# Interface swaps in a minibinder designed against SpoIIAA-like

Target, SpoIIAA-like: MKPITVDGGKGTVDISAEGVLLLVWNPETVLAADDVHAAISKINEVADGVEYPMLIDITHTRAVTRQAKSAFSTKCAASRIALLGSNPVNRVIANFAMARRTLPCPTRFFASRDEAMAWLLEARRPVA

Starting minibinder: SEEELLAFAKESPELFLLLEAALRENYRGYRRFARAFRRAVRAQGYDEEDAEIMREQYLKQPKRDRERIARIVMRAFRRRRRR

Here is the predicted structure of the unmutated complex.
Amino acid sequence: MKPITVDGGKGTVDISAEGVLLLVWNPETVLAADDVHAAISKINEVADGVEYPMLIDITHTRAVTRQAKSAFSTKCAASRIALLGSNPVNRVIANFAMARRTLPCPTRFFASRDEAMAWLLEARRPVA
Amino acid sequence: SEEELLAFAKESPELFLLLEAALRENYRGYRRFARAFRRAVRAQGYDEEDAEIMREQYLKQPKRDRERIARIVMRAFRRRRRR
């Protein structure tokens, strides 16, 4: 599948050969709620009623507004979410979000793309 | 100062909660500002339970990671003031 630009041009959505939804934000982006809603809309369009494991690369995201973080709680077509980043600050923030149960599905933080993909693919069949 | 805390909390609420956890562990003067931290947290729609959950997740990290986290969040707070 070819990457599809999120409305507003701040990121792309793609489905990898392994069947993982990839959301990659452009470098130095500031994310508002409209940007997150646009990404969710594109994800749901691409998924077409199918739930996918999802990789969200947040390594380069500069800032996310409070309203944008609330938008992530909106239902989307993800069975699992892997947050990819090299920063322990992001790890603790993700763990905080999971502990609050504010995320719509199982979510884990990874510093390694290979480990993230392994975890995502491990679970992709339970929805049978 | 309290004004600086409120501005940071408004801009980056989750980083602010993490800053509070790091300062509570590492900064002797935290108690002078604890009330201001609490007000800033509540102003952003978080409560005491949220602050304690963030602190728990921070404290679960290995000491070296906590030191790195503290440096990162303190630097982010200082950079905001310089702008």

All structures and binding effects described here come from computation, not measurement.

## The hydrophobic patch and its polar edges

The starting design is the first template. L18I and M54I replace binder Leu18, which rests against target Val89, and binder Met54, which meets target Phe96. The predicted effect on binding is neutral, so the template stands. Ile18 shifts to target Val92 and Ile93, Ile54 keeps Phe96, and binder Leu17 loses Phe96. The patch seems to tolerate aliphatic side chains of similar size.

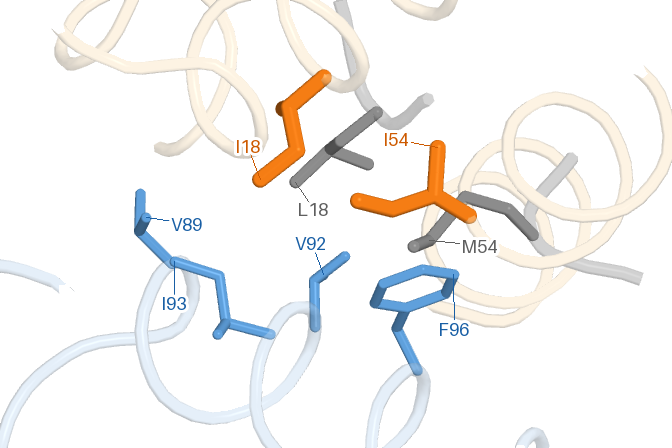
L18I and M54I, with old side chains gray, new ones orange, and target Val89, Val92, Ile93 and Phe96 blue. These views use one predicted model apiece and draw its polar contacts as dashes; the text counts only contacts that most of the models share.

E14I replaces a glutamate that touches target Ile93 and forms a salt bridge with target Lys69, while M54Q changes the methionine on target Phe96. Of the two designs, the template is the better predicted binder. The variant cannot be placed reliably, but losing a charge pair and putting an amide against a hydrophobic surface could both be costly.

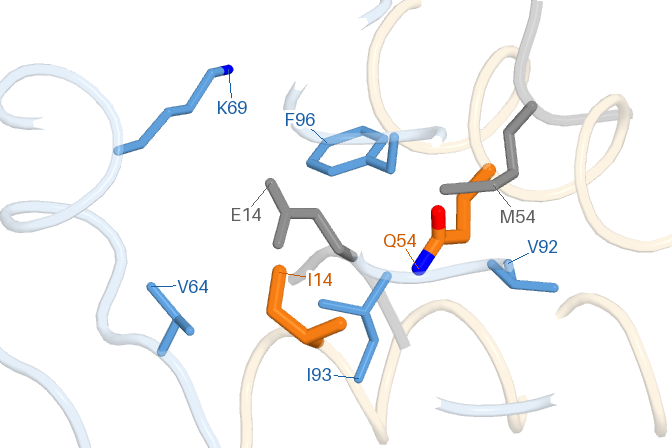
E14I and M54Q with target Val64, Lys69, Val92, Ile93 and Phe96.

Y58F, Q61K, R68K and R83A come together. Binder Tyr58 grazes target Val92, and binder Gln61 touches that valine while hydrogen-bonding to target Arg91. Binder Arg68 meets target Pro88, and binder Arg83 lies near the like-charged target Arg62. Predicted binding drops sharply. No dependable complex emerges, and repulsion between the new Lys61 and Arg91 is only one possible cause.

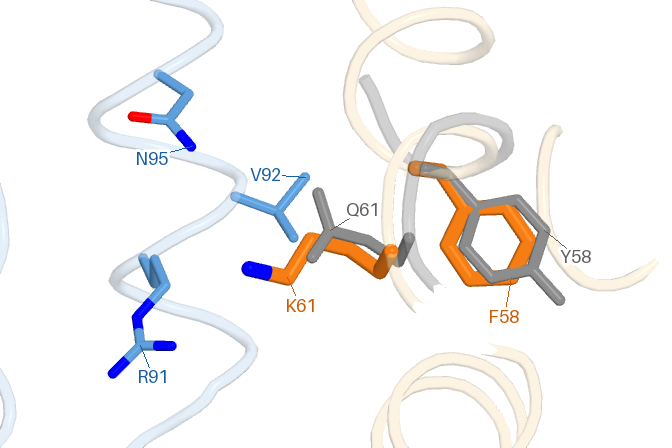
Q61K and Y58F with target Arg91, Val92 and Asn95.

## The target loop around Arg62

E14D shortens the glutamate on target Lys69 and Ile93, L15K replaces a leucine that skims target Val89 and Ile93, and R68E reverses the charge beside target Pro88. This variant is predicted to bind better and becomes the template. Asp14 and Glu68 keep those partners, Lys15 brushes target Arg62 and Ile93, and binder Ile72 gains target Asn87. Glu68 may suit this arginine-rich surface, although no swap is isolated.

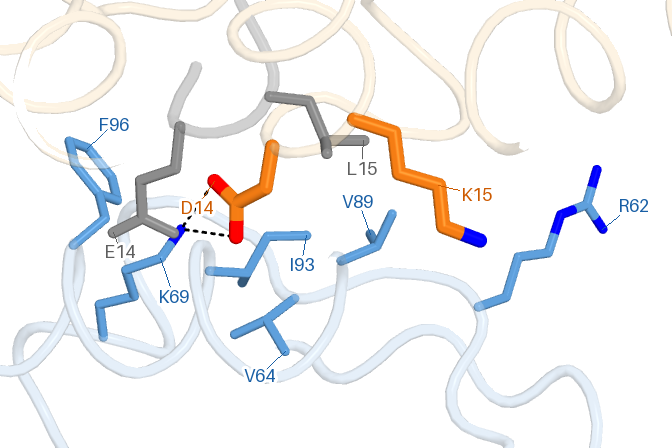
E14D and L15K with target Arg62, Val64, Lys69, Val89, Ile93 and Phe96.

E2D alters a residue with no lasting target contact, and S12Y replaces a serine that just reaches target Arg62 and Ala63. The computed call is favorable, and both swaps are carried forward. Tyr12 lies against Arg62, binder Pro13 gains target Ala63 and Thr65, and binder Asp14 gains Ala63 while losing its salt bridge to target Lys69. An aromatic ring offers arginine a broad surface, which may help seat the binder along this loop.

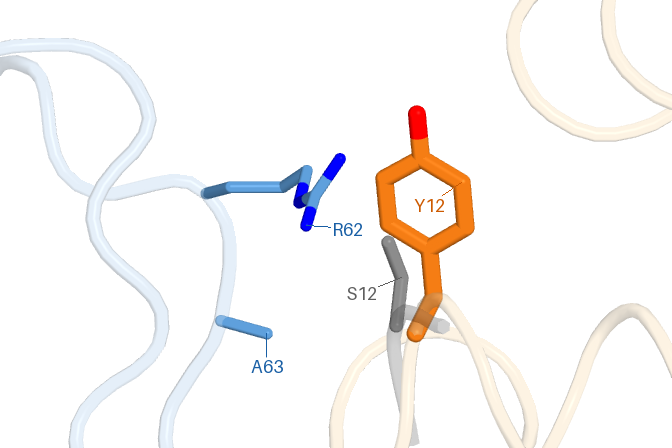
S12Y with target Arg62 and Ala63.

P13Y changes the proline on target Ala63 and Thr65, and E68L the glutamate on target Pro88. The template is expected to be the better binder of the pair. Leu68 keeps Pro88, but Tyr13 turns to target Arg66. Despite some gains nearby, binder Glu11 loses its salt bridge to target Arg62, and binder Tyr46 leaves target Phe96. The compact, rigid proline may fit the loop better.

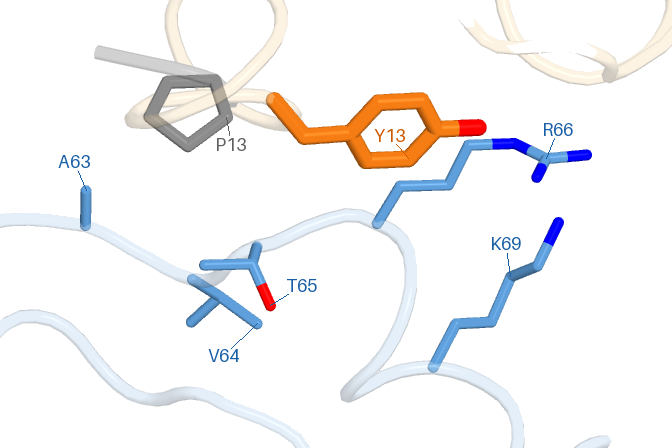
P13Y with target Ala63, Val64, Thr65, Arg66 and Lys69.

## The target helix around Arg91 and the surrounding binder scaffold

R28E reverses a charge outside the interface, and Q57E replaces a glutamine resting on target Asn95. Modelled binding stays about level, and the template is unchanged. Glu28 makes no lasting contact and Glu57 still meets Asn95, suggesting that this contact depends more on shape than on charge.

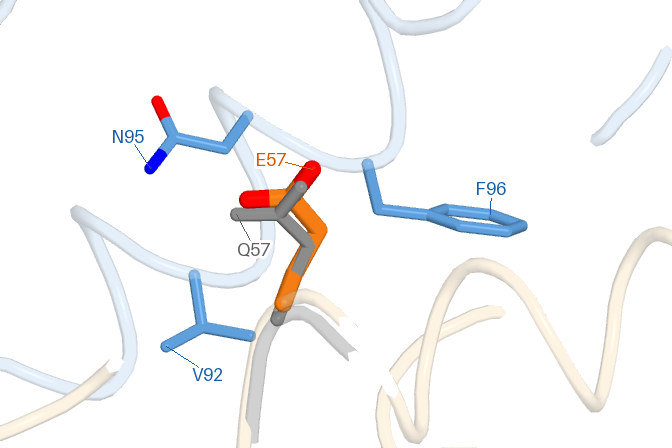
Q57E with target Val92, Asn95 and Phe96.

Y12N, D14E, Y46F and Q61E are combined. On the target, binder Tyr12 touches Arg62, while binder Asp14 meets Ala63 and Ile93 and hydrogen-bonds to the Val64 backbone. Binder Tyr46 spans target Arg66 and Phe96, and binder Gln61 engages target Arg91 and Val92. The variant is predicted to bind far worse. Asn12 disengages, Glu14 trades the loop for target Lys69, Phe46 keeps only Phe96, and Glu61 forms a salt bridge with Arg91. Binder Glu11 and Pro13 also release the loop, whose loss plausibly outweighs the new charge pairs.

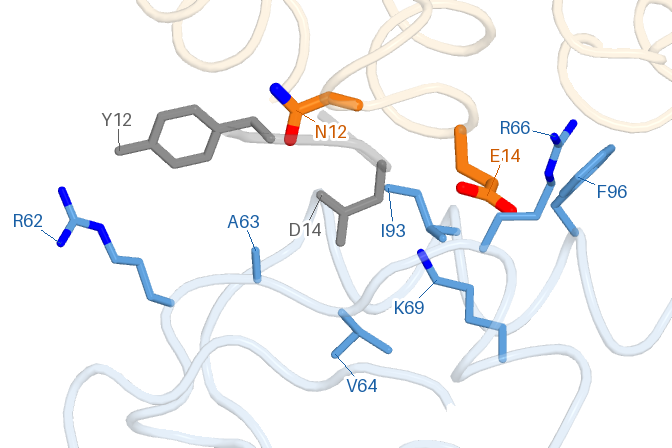
D14E and Y12N with target Arg62, Ala63, Val64, Arg66, Lys69, Ile93 and Phe96.

E4A and F33H alter residues off the interface, M54G removes the side chain on target Ile93 and Phe96, and Q61L replaces the amide bonded to target Arg91. The prediction is strongly unfavorable. The binding geometry is uncertain, but glycine could both leave a cavity and weaken its helix, and leucine's side chain cannot hydrogen-bond.

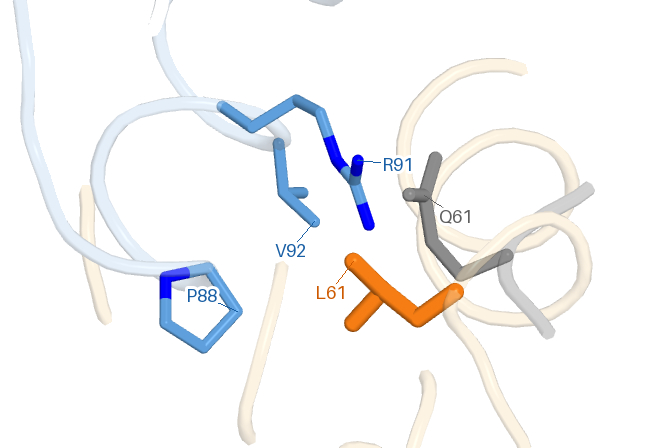
Q61L with target Pro88, Arg91 and Val92.

E4A, Y27G, R28E and Q57E affect binder residues of which only Gln57 steadily touches the target, at Asn95. Here the better predicted binder is the variant, which becomes the template. Glu57 keeps Asn95 and the others remain free, so contacts do not explain the gain. Since R28E with Q57E is neutral, E4A or Y27G probably contributes, perhaps in combination with that pair.

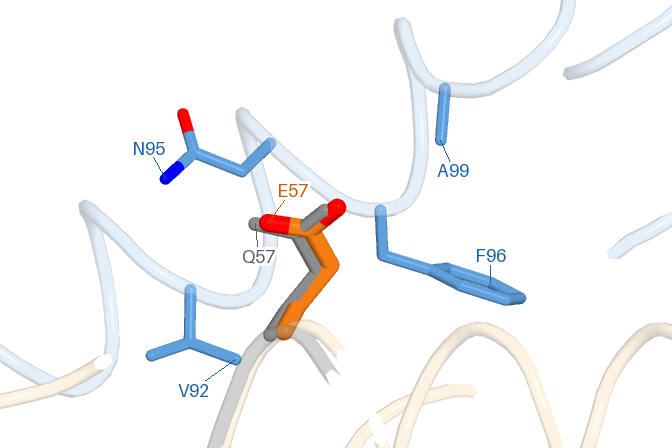
Q57E with target Val92, Asn95, Phe96 and Ala99.

E20V and R55F replace charged binder residues that have no persistent partner on the target. Computed binding falls steeply. The variant has no well-defined placement, so the cause is unclear; the hydrophobic replacements might disturb the binder's own fold.

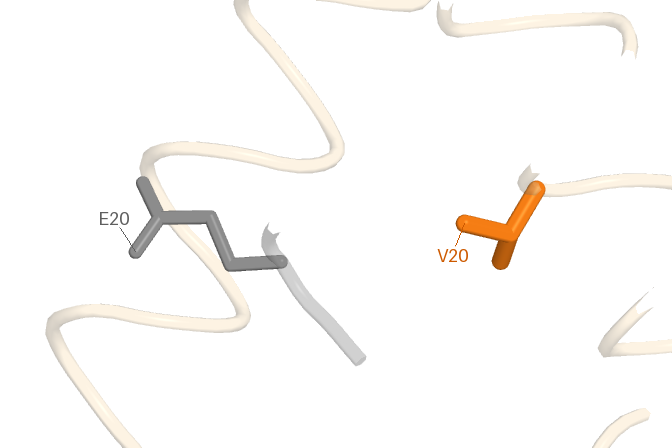
E20V, with the variant laid onto the template's pose and no target residue close enough to draw.

## Around target Phe96 and Arg100

D14L replaces the aspartate that touches target Ala63 and Ile93 and bonds to the target Val64 backbone. Y46F removes the hydroxyl from the ring on target Arg66 and Phe96. The variant is expected to bind less well. Leu14 meets Ile93 and Phe96 but lacks the backbone bond, Phe46 keeps only Arg66, and binder Lys15 and Gly45 lose hydrogen bonds to the target. Hydrophobic contact may be a poor substitute for these polar anchors.

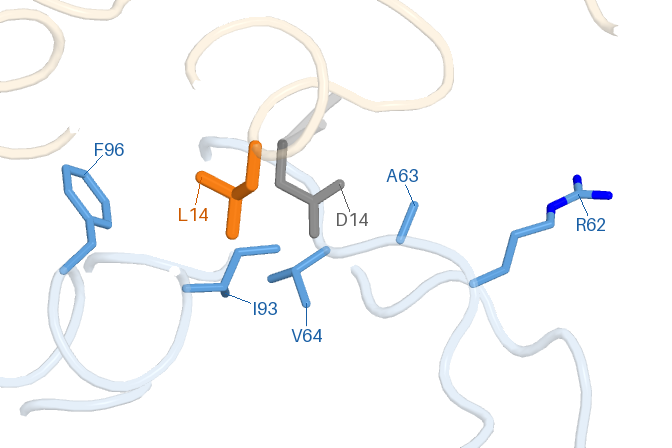
D14L with target Arg62, Ala63, Val64, Ile93 and Phe96.

E49D and E56W change glutamates that each form a salt bridge with target Arg100. The computed verdict is neutral, and neither swap is kept. Asp49 only grazes Arg100, and Trp56 finds no stable partner. These bridges appear dispensable, perhaps because water competes well for exposed charges.

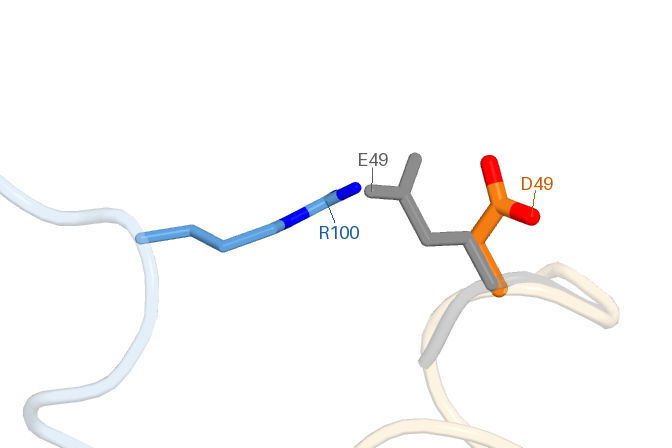
E49D with target Arg100.

## The center and margins of the interface

Y12N removes the ring on target Arg62, and Q61L replaces the glutamine on target Arg91 and Val92. Between variant and template, the prediction favors the template. Asn12 scarcely reaches Arg62, and Leu61 keeps Val92 without the bond to Arg91. Binder Asp65 also loses its salt bridge to Arg91. A looser hold on either arginine could account for the decline.

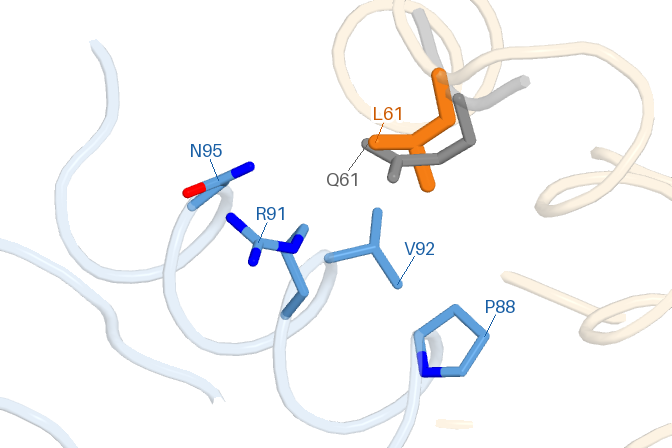
Q61L with target Pro88, Arg91, Val92 and Asn95.

L17V shortens the leucine on target Phe96, and L18Y enlarges the one on target Val89 and Val92. Predicted binding goes down by a wide margin. Val17 no longer holds the target, Tyr18 keeps only Val92, and binder Met54 loses target Ile93. Valine is probably too short here, or tyrosine too bulky and polar, or both.

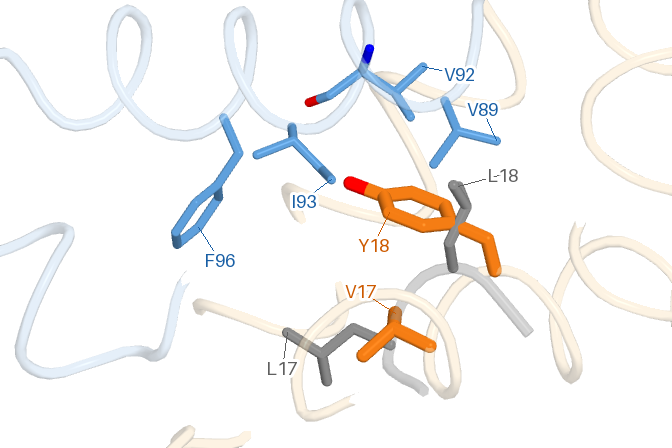
L18Y and L17V with target Val89, Val92, Ile93 and Phe96.

S1G and A76R alter the binder's N-terminus and its fifth helix, at positions without lasting target contact. The variant is modelled to bind better and becomes the template. Neither new residue engages the target steadily, so the contacts offer no explanation.

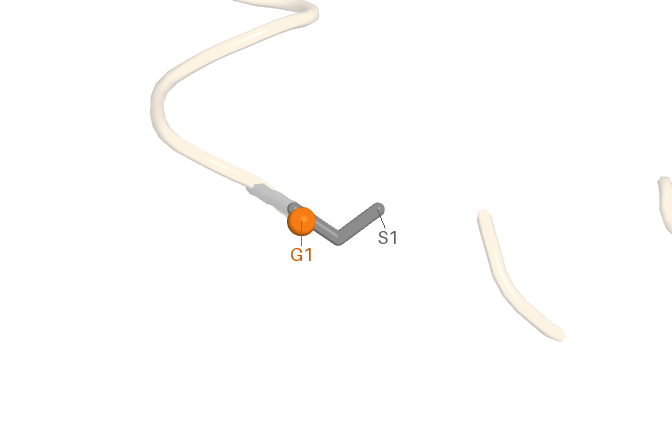
S1G, with no target residue close enough to draw.

## The interface as a whole

The best design carries S1G, E2D, E4A, S12Y, E14D, L15K, Y27G, R28E, Q57E, R68E and A76R. It is predicted to bind far better than the starting design, with a confidently modelled interface.

Final sequence: GDEALLAFAKEYPDKFLLLEAALRENGEGYRRFARAFRRAVRAQGYDEEDAEIMREEYLKQPKRDREEIARIVMRRFRRRRRR

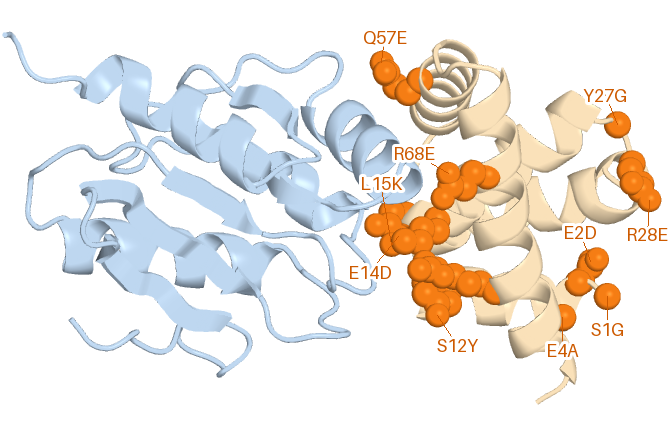
The final complex, with the target pale blue, the binder pale orange and side chains that differ from the start as orange spheres.

Because the swaps come in groups, preferences at single positions are inferences. The predictions favor medium-sized hydrophobic side chains over target Pro88, Val89, Val92, Ile93 and Phe96, supplied by binder Leu17, Leu18, Ile53, Met54, Ile69 and Ile72. Isoleucine is tolerated at binder positions 18 and 54.

Along the target loop from Arg62 to Thr65, they favor a binder with an acid at 11, tyrosine at 12, proline at 13, and aspartate at 14 and lysine at 15 to hydrogen-bond with the backbone. Target Arg91 pairs with the binder's Gln61 amide and Asp65 carboxylate, while binder Tyr46 and Asp50 link target Arg66 and Phe96. Salt bridges from binder positions 49 and 56 to target Arg100 appear optional.

The predictions disfavor variants that release the target loop, put a hydrophobic residue at binder position 14, replace binder Gln61, or place glycine or glutamine at 54. They also argue against shrinking binder Leu17 while enlarging Leu18, and against making binder Glu20 and Arg55 hydrophobic together, even though neither steadily touches the target.